Side-chain replacements in a nanobody against a Thermodesulfobacteriota dimethylamine methyltransferase

The site on this dimethylamine methyltransferase from Thermodesulfobacteriota poses a mixed chemical problem: a row of lysines lies beside a nonpolar helical patch. Lysine carries a positive charge on a long hydrocarbon stem, so a binder can meet it with an acid or pack against it. All structures and outcomes here are computed, with no laboratory measurement behind them.

Target sequence: MTHSDAGNYKAKHPSDIKINENIAKAVEKKSIDGMITCADAEIIADALRVTMRDVGLAVDMMEIRISKCQLGLFGYSPEKMIVKPADGVSEVLEKSIREALLNGRLPCTAAWNIATQFGIPKMEVSAACEALKIKVKPCQLGAF

Starting nanobody: EVQLVESGGGLVQAGGSLRLSCVASGIIDDDDLMAWYRQPPGNERDWVATILDSFIQYADSVKGRFTVSRDNAKNTLYLQMNSLEPEDTATYYCWDLDDLIWGQGTLVTVSS

Predicted structure:
Amino acid sequence: MTHSDAGNYKAKHPSDIKINENIAKAVEKKSIDGMITCADAEIIADALRVTMRDVGLAVDMMEIRISKCQLGLFGYSPEKMIVKPADGVSEVLEKSIREALLNGRLPCTAAWNIATQFGIPKMEVSAACEALKIKVKPCQLGAF
Amino acid sequence: EVQLVESGGGLVQAGGSLRLSCVASGIIDDDDLMAWYRQPPGNERDWVATILDSFIQYADSVKGRFTVSRDNAKNTLYLQMNSLEPEDTATYYCWDLDDLIWGQGTLVTVSS
């Protein structure tokens, strides 16, 4: 959801979904200028023992935007394309990515799991995806 | 800058109780998300409990034995630990979401 979508959040979500008040309080504490970073959203999810999807729903309903995607895919304005294609992708890493595809795309959750399994930064997984011409979707927070 | 200082740790026999305190140098209130973590010797830091207003959550391993509370007038977060077991041995840390800061920790040793 973009900043310009103020007042249109219901078109994106089923009607009558209520904001989780605990998540909303934590998001308000961490948000700056109508934005919260993906990393801070993850911290809130961990601390409150809720899912990233729960946080993403609350953030969207509060009309707050997500910034600094931990895979480097969005939220770095004015900088664009901060993740460059990897120089090479190991056979094992490529296999793991391709086996985790859903409808030809790598879910953000799968990308994070692969990063953990291989002991590499999240952005290195997205760099591999760029080299393989694989799109990451969906975002765990619902931003894409 | 806000600082968090834990105290109340020590050596206790299995089955015993301790109350840990975490004093914040700044003002805290019910809307501050705070947590207790612990780090057993040679292991990674584990989540213990979270408090935000009336919302309180505990790790399964401590549920029913530990109670988190806070006294905003004293800028203090508490962890009451009952029925302590040797596996509760760890350095206990207070954590605060606003500043993403950790205390220095207080060591709890539970002897069998």
């Amino acid at each position: 959801m973009t900043h310009s979508d103020a007042g249109n959040y219901k078109a994106k979500h089923p009607s009558d979904i209520k904001i989780n008040e605990n998540i909303a309080k934590a998001v308000e504490k961490k948000s700056i200028d109508g934005m919260i970073t993906c990393a801070d959203a993850e911290i809130i999810a961990d601390a409150l023992r809720v899912t990233m999807r729960d946080v993403g729903l609350a953030v969207d309903m509060m009309e707050i935007r997500i910034s600094k995607c931990q895979l480097g895919l969005f939220g770095y304005s004015p900088e664009k394309m901060i993740v460059k294609p990897a120089d090479g992708v190991s056979e094992v890493l490529e296999k793991s990515i391709r086996e985790a595809l859903l409808n030809g795309r790598l879910p953000c959750t799968a990308a994070w799991n692969i990063a953990t399994q291989f002991g590499i930064p999240k952005m290195e997984v997205s760099a591999a995806c760029e080299a393989l011409k694989i799109k990451v979707k969906p975002c765990q927070l619902g931003a894409f | 800058e806000v600082q968090l200082v834990e105290s109340g740790g020590g050596l206790v026999q299995a089955g015993g109780s301790l109350r840990l305190s975490c004093v914040a140098s700044g003002i805290i209130d019910d809307d501050d998300l705070m947590a207790w973590y612990r780090q057993p010797p040679g292991n990674e830091r584990d989540w213990v409990a979270t408090i935000l207003d009336s919302f309180i959550q505990y790790a399964d391993s401590v549920k029913g034995r530990f109670t988190v509370s806070r006294d905003n007038a004293k800028n203090t977060l508490y962890l009451q630990m009952n029925s302590l077991e040797p596996e509760d041995t760890a350095t206990y840390y207070c954590w605060d979401l606003d500043d993403l800061i950790w205390g220095q920790g207080t060591l709890v040793t539970v002897s069998s």

Numbering is sequential along each chain and follows no antibody scheme. All replacements are in the nanobody. Each design is made from, and compared with, the best so far, called the template.

1. Leu33→Lys + Phe55→Leu ranks far worse than the starting template. In the template, Leu33 of CDR1 rests on target Ala47 and Leu48, while Phe55 of CDR2 lies against target Asn22 and Leu48. The variant cannot be placed reliably. A charge on this nonpolar patch is probably costly, although the loss of the ring may also matter.

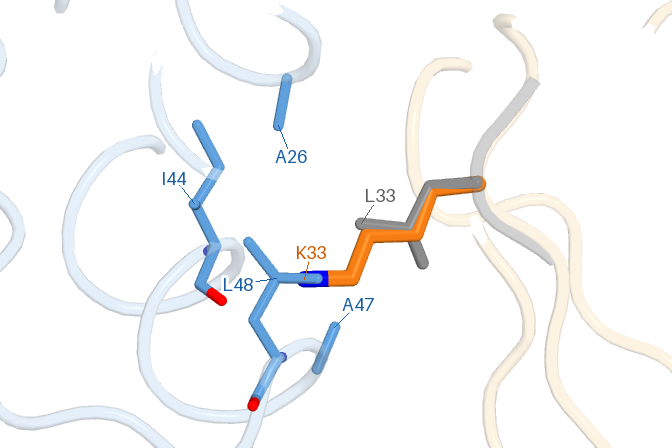
Leu33→Lys laid onto the template's pose near target Ala26, Ile44, Ala47 and Leu48, with the old side chain gray, the new one orange and target residues blue. Dashes in these pictures mark polar contacts in a single prediction; the discussion ignores those that don't recur across predictions.

2. Leu33→His + Thr50→Tyr is predicted to bind far worse. Thr50, in CDR2, ordinarily hydrogen-bonds to the backbone of target Ala47, which Leu33 also touches. No dependable binding geometry emerges. Both new side chains are rings, and they may crowd a closely fitted part of the interface.

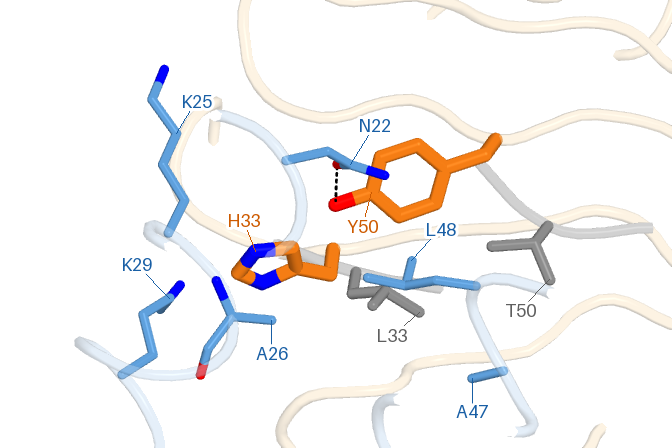
Leu33→His + Thr50→Tyr with target Asn22, Lys25, Ala47 and Leu48.

3. Asp32→Glu + Leu97→Val leaves predicted affinity about the same, and the template stands. The longer acid in CDR1 keeps the salt bridge to target Lys29. In CDR3, Val97 retains the backbone hydrogen bond to target Lys30 but trades packing on Ala26, Lys30 and Ile44 for Ala47, which binder Trp95 ceases to touch. The rearrangement seems to bring no net benefit.

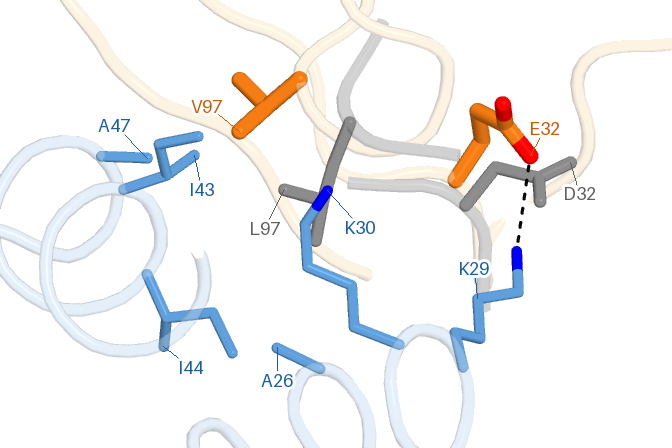
Leu97→Val + Asp32→Glu with target Ala26, Lys29, Lys30, Ile44 and Ala47.

4. Leu52→Phe + Leu97→Phe + Asp98→Ile ranks better and becomes the template. Leu52, in CDR2, touches only target Asn22, whereas Phe52 extends along the helix over Lys25, Ala26 and Lys29 as well. Phe97 keeps the leucine's contacts and adds target Ile43. Ile98 packs against target Lys29 in place of a salt bridge, preserving the backbone hydrogen bond to Lys30. Binder Asp31 and Asp32 also lose their salt bridges, to target Lys25 and Lys29 respectively. Broader nonpolar contact appears to outweigh exposed charge pairs, though no single replacement can be credited.

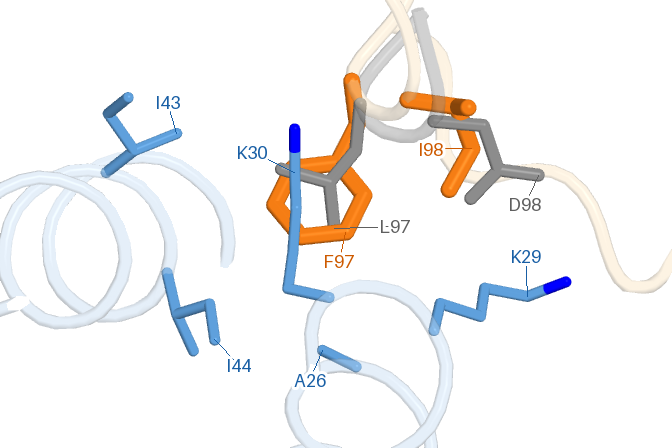
Leu97→Phe + Asp98→Ile with target Ala26, Lys29, Lys30, Ile43 and Ile44.

5. With Phe52→Val + Phe55→Tyr, predicted affinity decreases. Val52 only grazes target Asn22 and Leu48, giving up the ring's coverage of the helix. Tyr55 retains its packing and adds a hydrogen bond to the target Leu48 backbone, and binder Asp32 regains its salt bridge to target Lys29. These polar gains apparently fail to repay the lost surface.

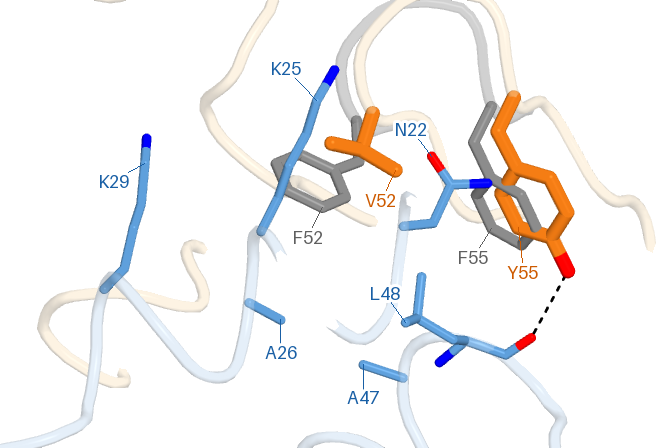
Phe52→Val + Phe55→Tyr with target Asn22, Lys25, Ala26, Lys29 and Leu48.

6. Asp53→Gln + Phe97→Ile is predicted to diminish binding sharply. The first replacement removes the CDR2 acid that pairs with target Lys25, and the second removes the ring spanning target Ala26, Lys30, Ile43 and Ile44. The modelled complex is too uncertain to show new contacts, and either loss could be responsible.

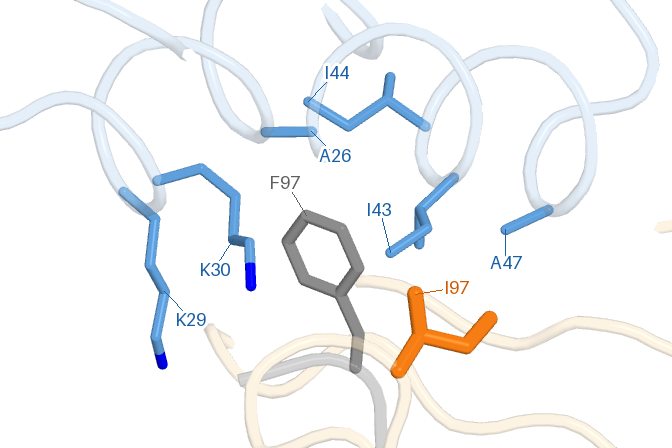
Phe97→Ile with target Ala26, Lys30, Ile43 and Ile44.

7. Asp29→Ile + Gln57→Leu is predicted to boost binding, and both replacements are carried forward. Binder position 29, in CDR1, has no consistent target contact before or after. Gln57 in CDR2 likewise has none, but Leu57 packs against target Arg49, plausibly using its hydrocarbon stem to extend the nonpolar interface. Binder Asp32 recovers its salt bridge to target Lys29, while binder Asp31 loses a backbone hydrogen bond to that lysine.

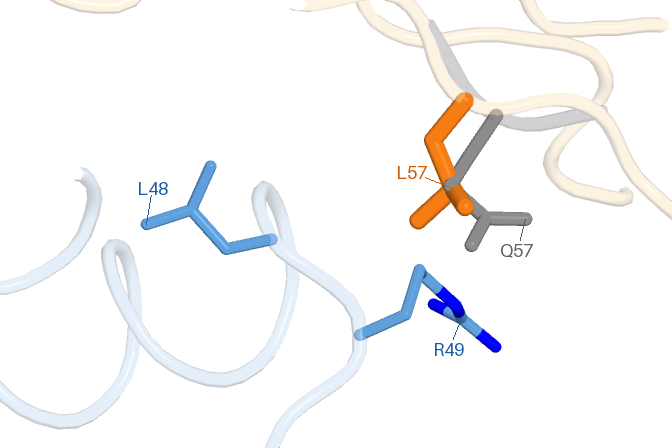
Gln57→Leu with target Leu48 and Arg49.

8. Phe97→Tyr + Leu100→Met ranks far worse. Met100, in CDR3, touches target Ile43 as the leucine does. Tyr97 hydrogen-bonds to target Asp46 and lies on Ile43 and Ala47, abandoning Ala26, Lys30 and Ile44. Binder Leu33 loses target Leu48, binder Trp95 loses target Ile43, and the salt bridge from binder Asp31 to target Lys29 disappears. The hydroxyl may draw the ring out of its nonpolar seat and unsettle its neighbours.

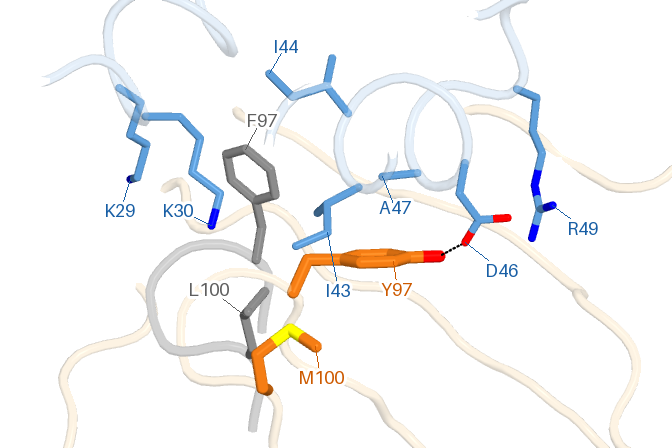
Phe97→Tyr + Leu100→Met with target Lys30, Ile43, Ile44, Asp46 and Ala47.

9. Predicted affinity increases with Ile28→Asp + Asp53→Gly, giving a new template. Position 28, in CDR1, makes no lasting target contact in either form, and Gly53 forfeits the salt bridge to target Lys25. Binder Phe55 now reaches target Lys18, and at target Lys29 the backbone hydrogen bond from binder Asp31 returns as the salt bridge from binder Asp32 goes. The contacts do not clearly explain the gain, although glycine may let CDR2 settle more closely. The lost acid alone now seems an unlikely explanation for design 6.

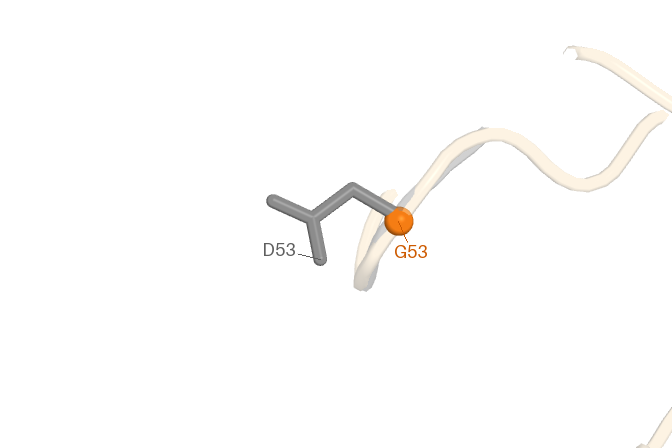
Asp53→Gly, with the earlier binder laid onto the new pose and no target residue near enough to draw.

10. Asp28→Ile + Ser54→Asp is predicted to bind about equally well and is not retained. Ser54 in CDR2 just brushes target Lys18, and Asp54 forms no stable contact despite its complementary charge. Position 28 remains uninvolved. Target Lys29 exchanges its bonds to binder Asp31 for a salt bridge to binder Asp32, suggesting that these acids can substitute for each other.

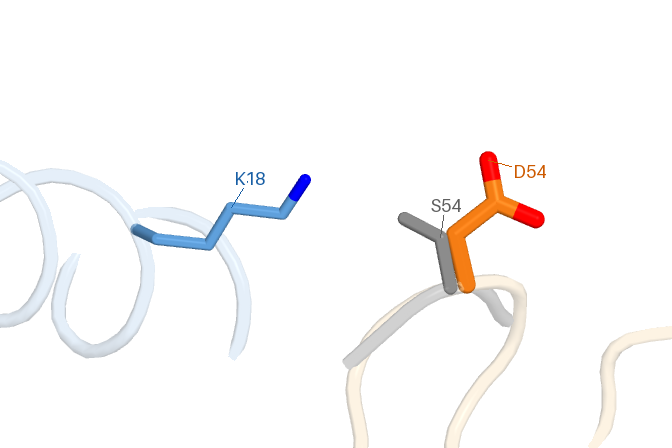
Ser54→Asp with target Lys18.

11. Phe52→Asp + Ile98→Phe is predicted to bind much worse. Asp52 gains a salt bridge to target Lys25 but loses the broad packing along the helix. Phe98 keeps the backbone hydrogen bond to target Lys30 without packing on Lys29. Binder Asp31 also loses its salt bridge to target Lys29, and binder Phe55 leaves target Lys18. A charge pair again seems a poor exchange for covering the lysine stems.

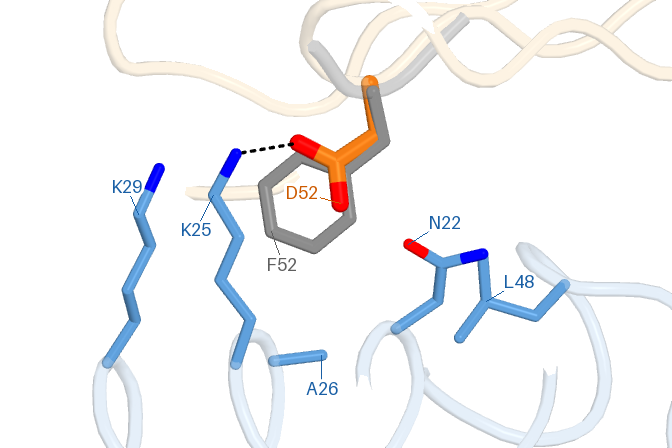
Phe52→Asp with target Asn22, Lys25, Ala26 and Lys29.

12. Leu33→Tyr + Thr50→Gln + Leu57→Arg ranks far worse. The template residues together cover target Ala47, Leu48 and Arg49, and the variant finds no trustworthy pose. Larger side chains at 33 and 50 may not fit, and Arg57 would put a positive charge beside target Arg49. Their effects cannot be separated.

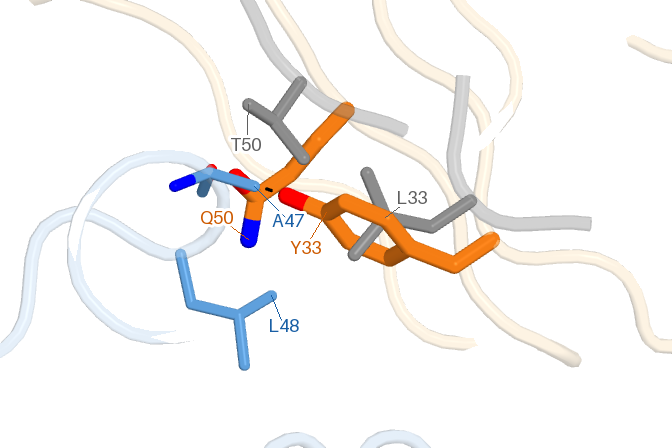
Leu33→Tyr + Thr50→Gln with target Ala47 and Leu48.

13. For Asp31→Asn + Phe52→Ser + Phe97→Ile, predicted affinity decreases steeply. Asn31 keeps the backbone hydrogen bond to target Lys29, while the salt bridge passes to binder Asp32. Ser52 hydrogen-bonds to target Asn22 and Lys25 in place of the ring's packing. Ile97 remains bonded through the backbone to target Lys30 but packs only on Ala47, which binder Trp95 no longer touches. With polar contacts well maintained, the missing rings are the likelier cause.

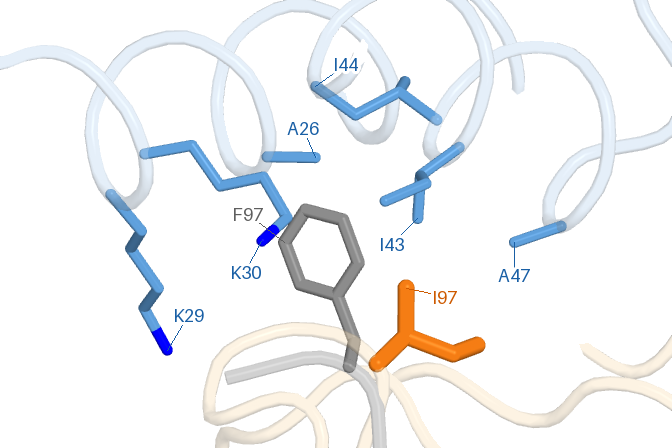
Phe97→Ile with target Ala26, Lys30, Ile43, Ile44 and Ala47.

14. Leu33→Phe + Leu57→Ser is predicted to diminish binding greatly, and its position on the target is unresolved. Serine is probably too short and polar to reproduce the packing of Leu57 on target Leu48 and Arg49. Phenylalanine keeps position 33 nonpolar but may be too bulky against target Ala47 and Leu48.

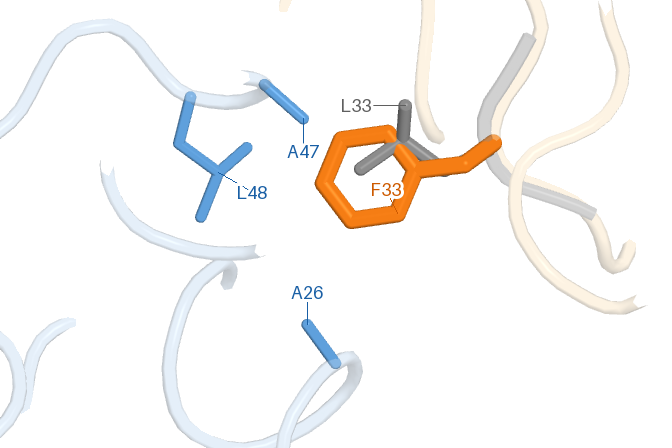
Leu33→Phe with target Ala26, Ala47 and Leu48.

15. Asp31→Tyr + Phe52→Pro + Phe97→Met ranks far worse, with no reliable arrangement of the complex. The variant removes the acid paired with target Lys29 and both rings that meet target Ala26. Proline could also distort the CDR2 backbone.

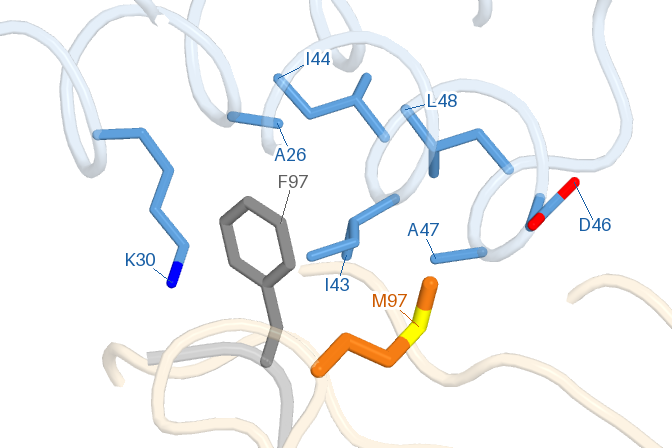
Phe97→Met laid onto the template's pose near target Ala26, Lys30, Ile43 and Ile44.

16. Phe52→Lys + Phe97→Met is predicted to bind far worse. Its contacts cannot be assigned with confidence, even with binder Asp31 intact. Lys52 would face target Lys25 and Lys29 with like charge, and flexible methionine may replace the flat ring poorly against target Ile43 and Ile44.

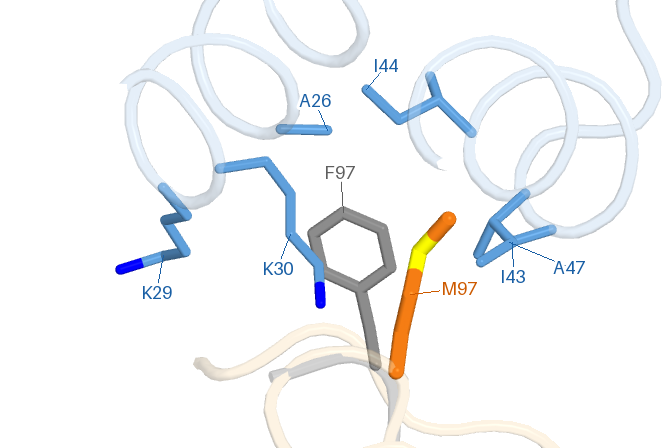
Phe97→Met superposed on the template's pose beside target Ala26, Lys29, Lys30, Ile43 and Ile44.

17. Phe52→Arg + Phe55→Asp brings a large decrease in predicted affinity. No credible pose is obtained. Arginine would probably be repelled by the target lysines that Phe52 covers, while aspartate offers little nonpolar surface where Phe55 lies across target Lys18, Ile19, Asn22 and Leu48.

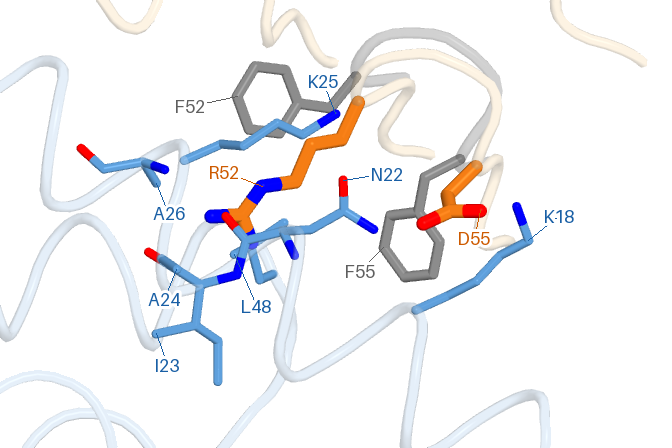
Phe52→Arg + Phe55→Asp laid onto the template's pose near target Lys18, Asn22, Lys25, Ala26 and Leu48.

Design 9 is the best overall. It ranks far better than the start, and its interface is predicted with confidence. It carries Ile28→Asp + Asp29→Ile + Leu52→Phe + Asp53→Gly + Gln57→Leu + Leu97→Phe + Asp98→Ile.

Final nanobody: EVQLVESGGGLVQAGGSLRLSCVASGIDIDDDLMAWYRQPPGNERDWVATIFGSFILYADSVKGRFTVSRDNAKNTLYLQMNSLEPEDTATYYCWDFIDLIWGQGTLVTVSS

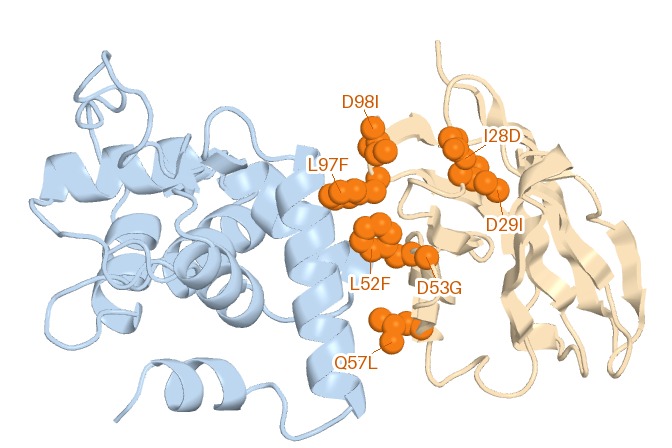
The whole final complex, with the target pale blue, the nanobody pale orange and side chains that differ from the start as orange spheres.

The predictions favor a largely nonpolar binding face, even against the target's lysines. Binder positions 52 and 97 appear best served by phenylalanine, the first lying along target Asn22, Lys25, Ala26 and Lys29, the second spanning target Ala26, Lys30, Ile43 and Ile44. Binder Phe55 covers target Lys18, Ile19, Asn22 and Leu48. Aliphatic side chains suit binder position 33 on target Ala47 and Leu48, position 57 on Leu48 and Arg49, and position 98 on Lys29. Binder Trp47, Trp95 and Leu100 complete the packing, though the tryptophans are never varied.

The favored polar contacts are the hydrogen bond from binder Thr50 to the target Ala47 backbone, backbone hydrogen bonds from CDR3 to target Lys30, and an acid at binder position 31 or 32 for target Lys29. A salt bridge to target Lys25 appears dispensable. With the caution that replacements are always assessed in combination, the predictions disfavor bulkier or charged residues at binder position 33, enlargement at 50, small or charged residues at 52, and trading the packing of the rings at 52 and 97 for hydrogen bonds or salt bridges.